The target is a nucleotidyltransferase domain-containing protein from Campylobacterota.

Target sequence: MTNIENIKLEIIKQLKPLNIDRIVLFGSHAYGKPHQDSDIDLYVVTNDDFMPQSWREKSKIYLKIANRLDDIMSTTPVDLIVHTKQMYQKFKELNSSFYKNDILRGQVLWQQN

Starting minibinder sequence: MELIEEMKEKLNLSDKEEKILYEKFDELIELKIKKIKGEVGAYPKEIRKIFEDAGLSEKQLDKLVEVAKMILNIMVPEIIEALEQ

Modelled complex:
């Protein structure tokens, strides 16, 4: 099993017990040609059903996921983006190039029903 | 900036670390824009390079890189909105 495949399994294992909506791998490891200096681009949507309004709320949501991934991130460069369900829906409604070109093309590692 | 002050308190940043973040903020934003556009192949090296002349220990540098990545990734919606205008 490749190093990236082991990392994917560990990410799912660590995050699945948290109340999350989906985990998406995007970027070079999902649909590009990764090279030795590529990071892992990870997009996590929580099941929180609110729109964070402050830095404190946004950082709390981010750190809940990042802290759970501490061991992985200490040995592997990970570029982590964390959104609530409401942030994700707004991102979809805007139909931004980032959503269309990176997230939709990503590999869904895990998704709640 | 309220964002960087909140990071100092929450992540126990030194005054030096906070100052460096303020000084490099525009470069960090520009690098993240290039990353979003797919124009950076070695992002972990490039973000670390922004801080290499700041006289930091390797441990301080590791910490500051992760803090910078967190800040940039929280700001992704604002960055995307600015690019889409």
């Amino acid at each position: 099993m490749t190093n990236i495949e082991n990392i994917k399994l560990e990410i799912i294992k660590q995050l699945k017990p948290l109340n999350i909506d989906r985990i998406v791998l995007f970027g070079s490891h999902a649909y590009g040609k990764p090279h030795q200096d590529s990071d892992i681009d990870l997009y996590v949507v929580t099941n929180d059903d609110f729109m964070p309004q402050s830095w404190r709320e946004k950082s709390k949501i981010y750190l809940k996921i990042a802290n759970r991934l501490d061991d992985i991130m200490s040995t592997t460069p990970v570029d982590l983006i964390v959104h609530t369900k409401q942030m994700y829906q707004k991102f979809k409604e805007l139909n931004s190039s980032f959503y269309k070109n990176d997230i939709l093309r990503g590999q869904v590692l895990w998704q709640q029903n | 900036m309220e964002l960087i002050e909140e990071m100092k308190e929450k992540l126990n940043l030194s005054d030096k670390e906070e100052k460096i973040l303020y000084e490099k903020f525009d470069e960090l934003i520009e690098l993240k824009i290039k990353k979003i556009k797919g124009e950076v192949g070695a992002y972990p090296k490039e973000i670390r390079k922004i801080f290499e002349d700041a006289g930091l220990s390797e441990k301080q540098l590791d910490k500051l890189v992760e803090v910078a990545k967190m800040i940039l990734n929280i700001m992704v919606p604002e960055i995307i909105e600015a690019l889409e205008q």

None of these binders has been made or assayed, so every structure and binding effect is a prediction.

The first variant, L3M, changes a leucine in the binder's first helix that rests against target Trp55. Checked in silico, it looks like an upgrade, and it becomes the incumbent. Met3 touches the same tryptophan. Its flexible chain may fit the ring better, though the contacts reveal no difference.

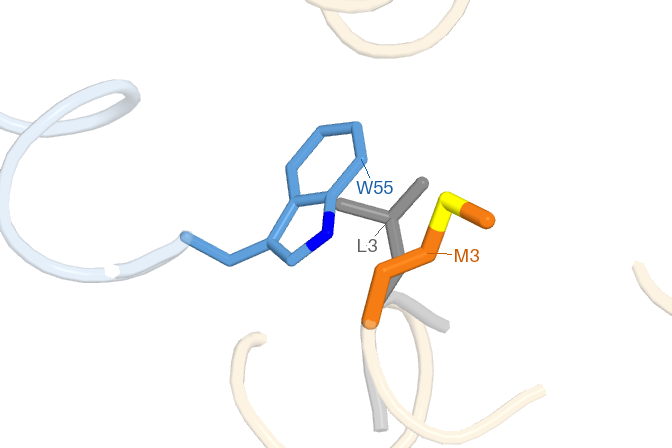
L3M beside target Trp55, with the old side chain gray, the new one orange and target residues blue. In every panel, a dashed line is a polar contact in that particular model; only those that persist from model to model count as bonds in the text.

V76F replaces a valine in the binder's fourth helix that meets target Ile81. The variant's predicted affinity decreases. Phe76 keeps Ile81 and reaches target Phe98, while binder Ile74 gains target Tyr62. These added contacts do not explain the loss, but the ring may be hard to accommodate.

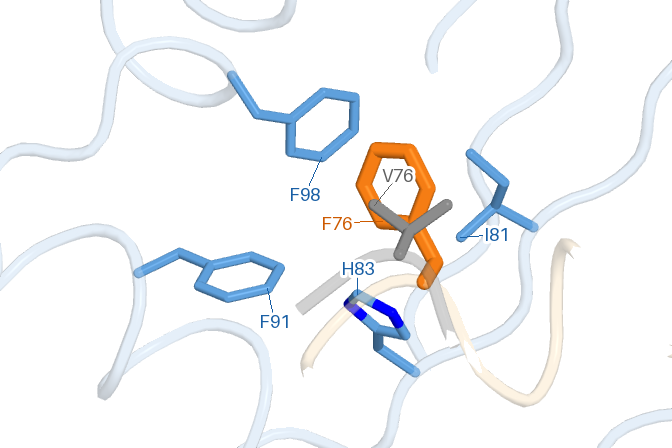
V76F with target Ile81, His83, Phe91 and Phe98.

P44R/V76F pairs that mutation with a change to the third-helix proline lying against target Asp39 and Pro77. It makes modelled binding weaker. Phe76 again reaches Phe98, and Arg44 forms a salt bridge to Asp39 and a hydrogen bond to the target's Asp37 backbone. Binder Lys35 loses its own bridge to Asp39, so the new charge may merely displace an existing one.

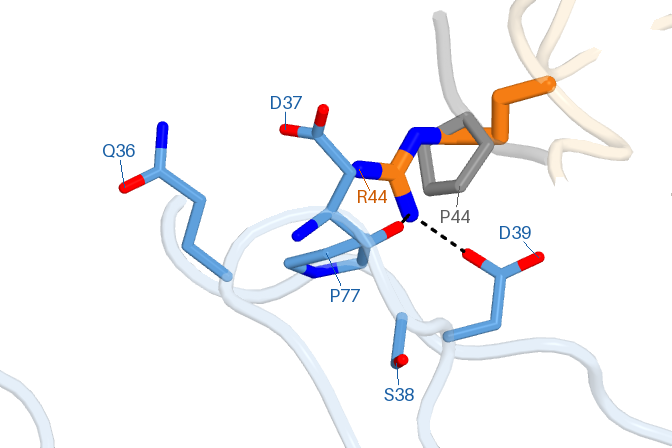
P44R with target Asp37, Ser38, Asp39 and Pro77.

M3L/E66F restores the leucine beside target Trp55 and replaces a fourth-helix glutamate that only grazes target Met73. The binder is predicted to rank above the incumbent, and it takes over. Phe66 settles against target Leu63, Ala66 and Met73, and binder Glu6 gains a salt bridge to target Arg56. Since E66F is now the only difference from the start, it earns the credit, probably by covering a nonpolar patch that a carboxylate suits poorly.

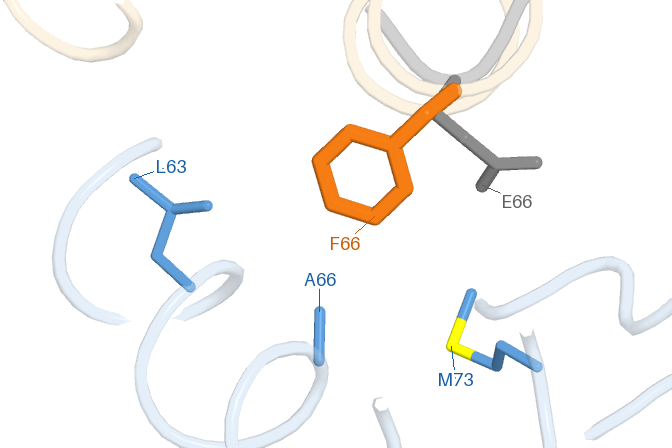
E66F with target Leu63, Ala66 and Met73.

P44R next appears alone, again removing the proline beside target Asp39 and Pro77. Predicted recognition of the target is poorer. Arg44 hydrogen-bonds to Asp39 through backbone and binder Lys69 gains a bridge there, but binder Lys35 loses its bridges to both Asp39 and Asp79. The arginine seems to disturb a well-arranged set of charges.

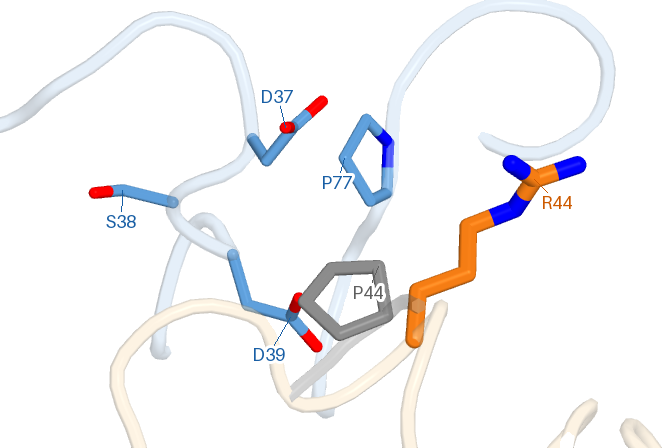
P44R with target Asp37, Ser38, Asp39 and Pro77.

K35S/I80N alters the second-helix lysine that bridges target Asp39, Asp41 and Asp79, along with a fourth-helix isoleucine touching target Phe98. In silico, this looks like a severe downgrade. No reliable binding arrangement emerges. Serine cannot balance three carboxylates and asparagine is a poor partner for a phenyl ring, so either mutation could be responsible.

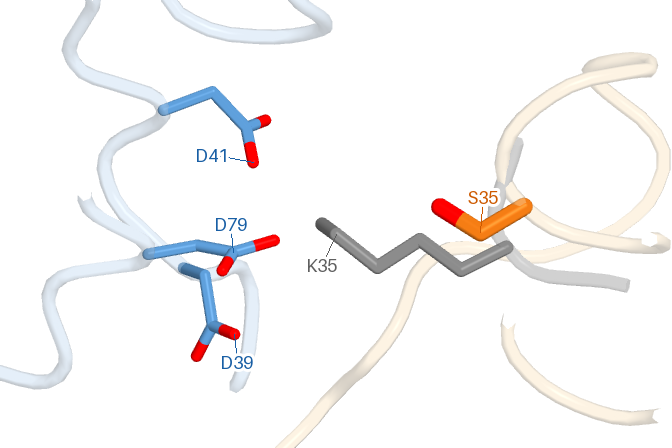
K35S with target Asp39, Asp41 and Asp79.

E6I/A42H changes the first-helix glutamate paired with target Arg56 and a loop alanine touching target Asp37. The variant's computed affinity falls. Ile6 lies against target Trp55 and Arg56, His42 meets target His35, and binder Lys35 releases Asp39. The new packing apparently fails to repay the lost charge pairs.

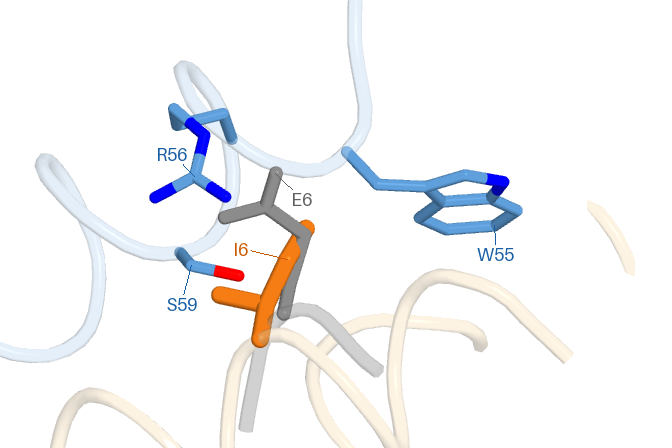
E6I with target Trp55, Arg56 and Ser59.

N73D/I74V changes two neighbors in the fourth helix. Asn73 hydrogen-bonds to target Asp79 and the Leu80 backbone, while Ile74 nestles among target Trp55, Lys58, Ser59 and Tyr62. The pair makes predicted binding much weaker, and the model cannot place the binder with confidence. Aspartate lacks the amide's hydrogen-bond donor and would face another negative charge, while valine would fill less of the pocket.

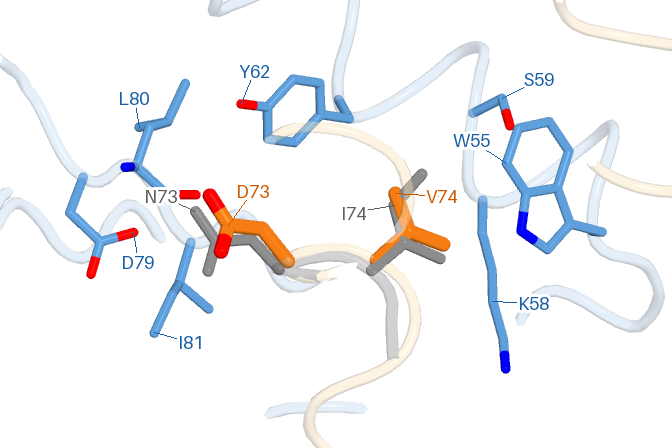
N73D/I74V with target Trp55, Lys58, Ser59, Tyr62, Asp79, Leu80 and Ile81.

V76F returns on the Phe66 background, replacing the valine against target Ile81. The variant is expected to rank below the incumbent. The ring touches target Ile81, Phe91 and Phe98, while binder Lys35 loses its packing against Asp79. Extra aromatic contact is evidently not enough in this setting.

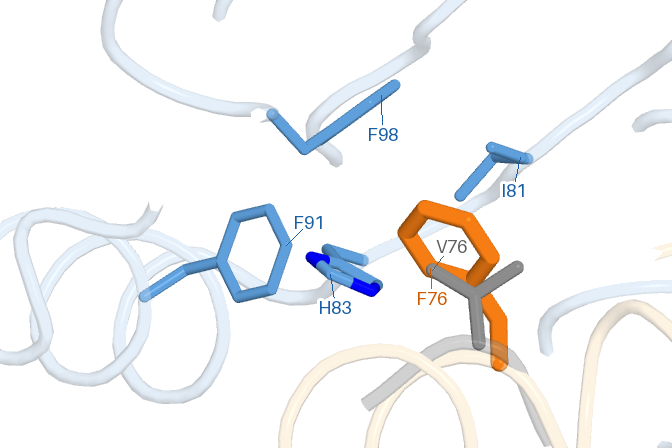
V76F with target Ile81, His83, Phe91 and Phe98.

P44I puts a branched side chain in place of the proline touching target Asp39 and Pro77. Modelled recognition is far poorer. Ile44 finds no lasting partner, the binder shifts, and its Glu6 loses target Arg56. Since arginine also fares badly here, proline's compact ring and constrained backbone may be what position this part of the binder.

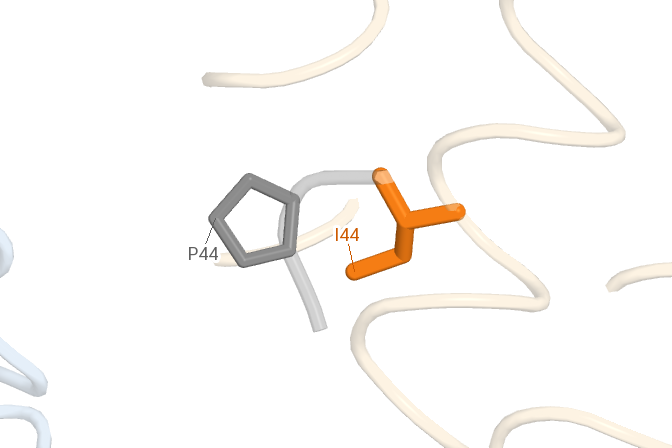
P44I, with the old binder laid onto the new pose and no target residue close enough to draw.

L3N/K32M changes the leucine on target Trp55 and a second-helix lysine that bridges target Asp79. Computationally, it looks like a major downgrade. Asn3 still touches the tryptophan, but Met32 makes no persistent contact, and binder Phe66 loses target Met73. Both the missing charge and the more polar partner for Trp55 may contribute.

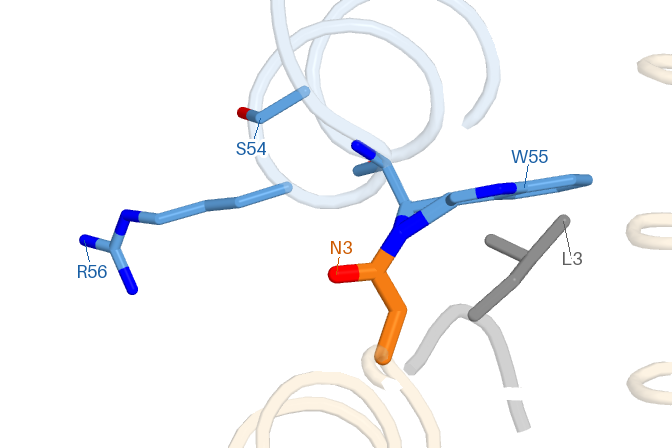
L3N with target Ser54, Trp55 and Arg56.

K35N/E78L replaces the lysine serving the target's three aspartates and the fourth-helix glutamate paired with target Lys58. The variant's predicted affinity drops sharply. Asn35 only brushes Asp79, and Leu78 has no stable partner. Salt bridges vanish at two separate sites, a likely cause, though their shares cannot be separated.

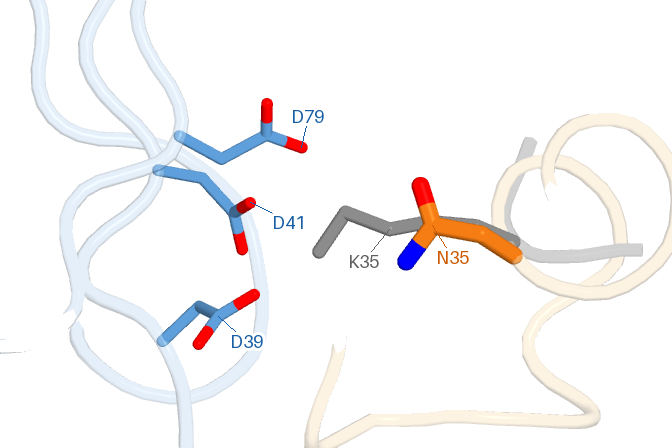
K35N with target Asp39, Asp41 and Asp79.

K32F/I74A changes the lysine bridging target Asp79 and the isoleucine among target Trp55, Lys58, Ser59 and Tyr62. It makes computed binding much weaker, leaving no dependable model of the complex. Phenylalanine cannot pair with a carboxylate, and alanine would probably leave the pocket largely empty.

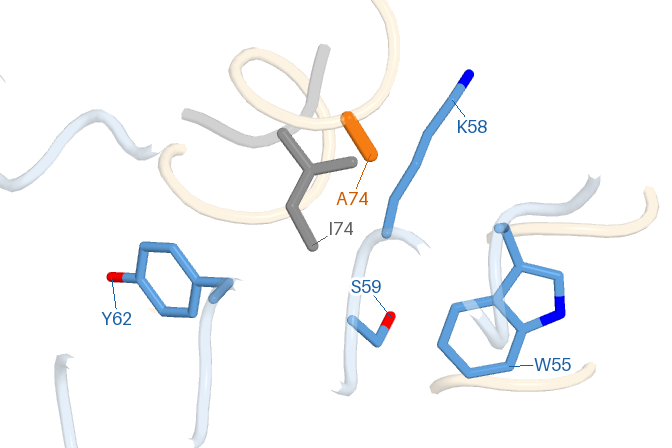
I74A with target Trp55, Lys58, Ser59 and Tyr62.

Y43R/M75R replaces a third-helix tyrosine in light contact with target Asp39 and Asp79, and a fourth-helix methionine on target Trp55. The binder is predicted to rank far below the incumbent. Arg43 bridges target Asp37, but Arg75 makes no sustained contact and binder Glu6 loses target Arg56. A positive charge may be unwelcome near Trp55, whose neighbors include Arg56 and Lys58.

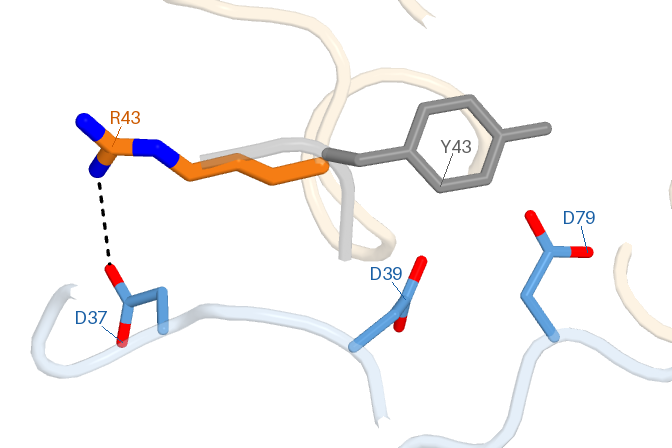
Y43R with target Asp37, Asp39 and Asp79.

M70A/V76F shortens a fourth-helix methionine lying on target Tyr62 and Leu63 and enlarges the valine on target Ile81. Predicted recognition is better, and the variant becomes the incumbent. Ala70 keeps Tyr62, and Phe76 meets Ile81 and Phe98. In the binder's first helix, Met7 now reaches Leu63, and Lys10 engages target Ser59 and Lys60. V76F alone loses on this same background, so M70A makes the difference, perhaps by freeing room for the helices to settle. Whether Ala70 needs Phe76 is untested.

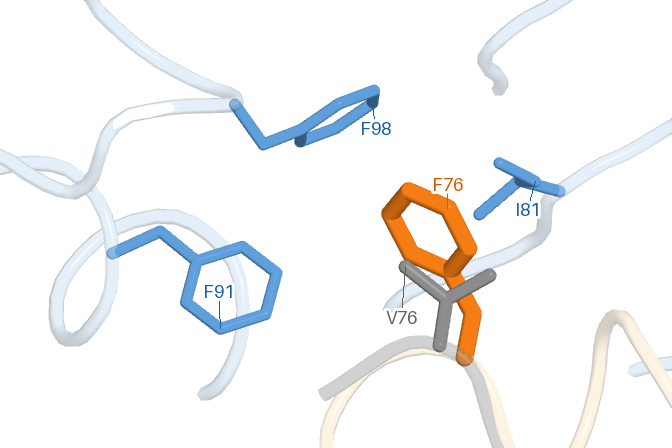
V76F with target Ile81, Phe91 and Phe98.

Y43L changes the tyrosine that skims target Asp37, Asp39 and Asp79. In silico, it looks like a downgrade. Leu43 and binder Gly41 make backbone hydrogen bonds with Asp39, but binder Lys35, Pro44 and Lys45 each lose packing against the aspartates. The tyrosine may help mainly by holding its neighbors in place.

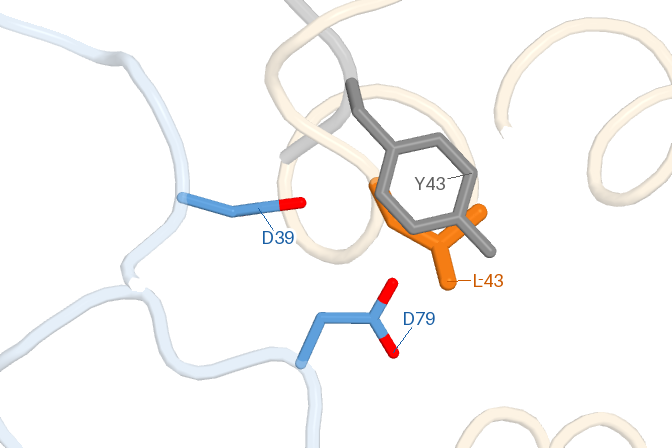
Y43L with target Asp39 and Asp79.

E6R/K32P changes the binder's partners for target Arg56 and Asp79. The variant's modelled affinity decreases steeply, and its position on the target is uncertain. Arg6 would face a like charge, while Pro32 removes a salt bridge and probably distorts the second helix.

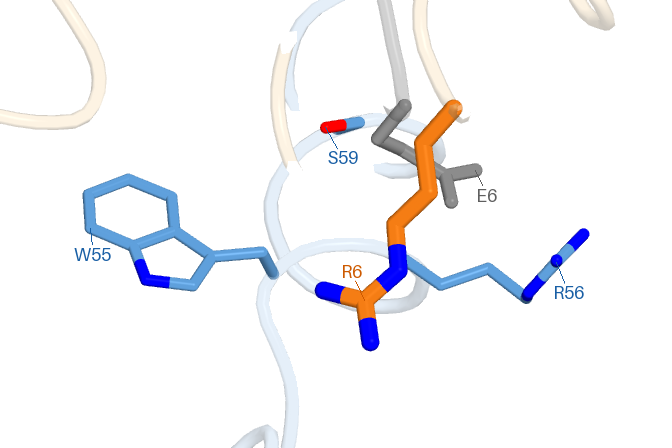
E6R with target Trp55, Arg56 and Ser59.

E6N/M7R alters the glutamate paired with target Arg56 and the adjacent methionine on target Leu63. It makes predicted binding far weaker, with no trustworthy docked structure. Asparagine gives up the charge pair, and arginine would bring a charge onto a nonpolar patch; either could account for the loss.

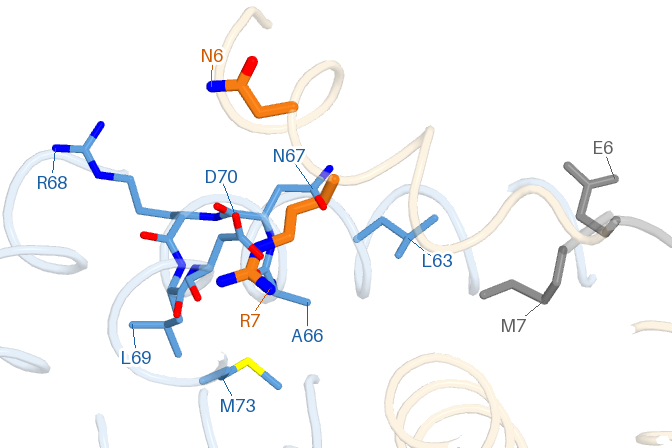
E6N/M7R laid onto the earlier design's pose, with target Leu63, Ala66, Asn67, Asp70 and Met73.

I74E/M75F replaces the isoleucine among target Trp55, Lys58, Ser59 and Tyr62, and the methionine on Trp55. The binder is expected to rank far below the incumbent. Glu74 retains Tyr62 and makes a backbone hydrogen bond with Lys58, while Phe75 touches Trp55 and Lys58. The binder shifts, however, and its first helix loses target Arg56 and Leu63. A carboxylate in the pocket, added bulk beside it, or both may unseat the helices.

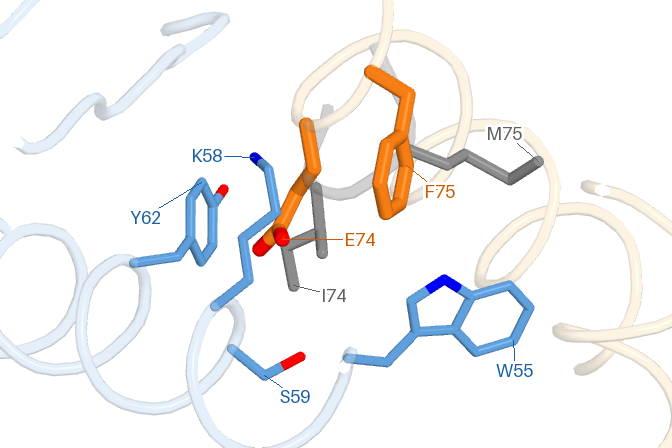
I74E/M75F with target Trp55, Lys58, Ser59 and Tyr62.

The best design overall carries E66F/M70A/V76F. It is predicted to bind far better than the start, with a confidently modelled interface.

Final sequence: MELIEEMKEKLNLSDKEEKILYEKFDELIELKIKKIKGEVGAYPKEIRKIFEDAGLSEKQLDKLVFVAKAILNIMFPEIIEALEQ

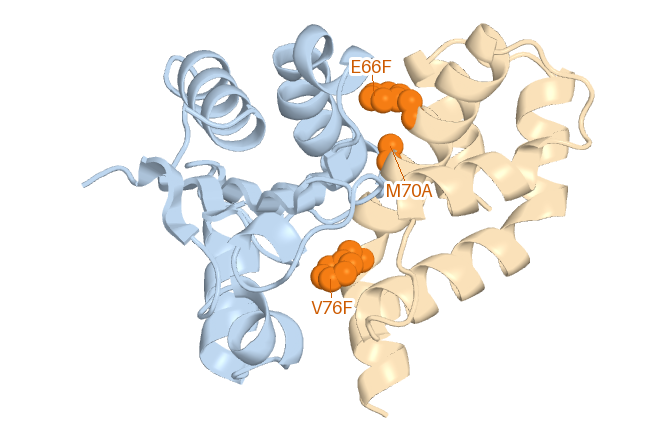
The final complex, with the target pale blue, the binder pale orange and the side chains that differ from the start as orange spheres.

The predictions favor a binder that covers the target's nonpolar helical face. Binder Phe66 suits target Leu63, Ala66 and Met73, Ile74 fills the pocket between target Trp55 and Tyr62, and leucine or methionine serves at position 3. Fit seems to matter more than bulk, since Phe76, against target Ile81 and Phe98, appears in an improved design only alongside the small Ala70.

They also favor matched polar partners. Binder Lys32, Lys35 and Lys45 meet the target's aspartates, binder Glu6 and Glu78 meet target Arg56 and Lys58, and binder Asn73 hydrogen-bonds to target Asp79 and the Leu80 backbone. Much of this evidence comes from paired mutations, so individual contributions remain uncertain. On these predictions, it is best to keep binder Tyr43 and Pro44 and to avoid removing established salt bridges, shrinking Ile74, or placing charges at binder positions 7, 74 and 75.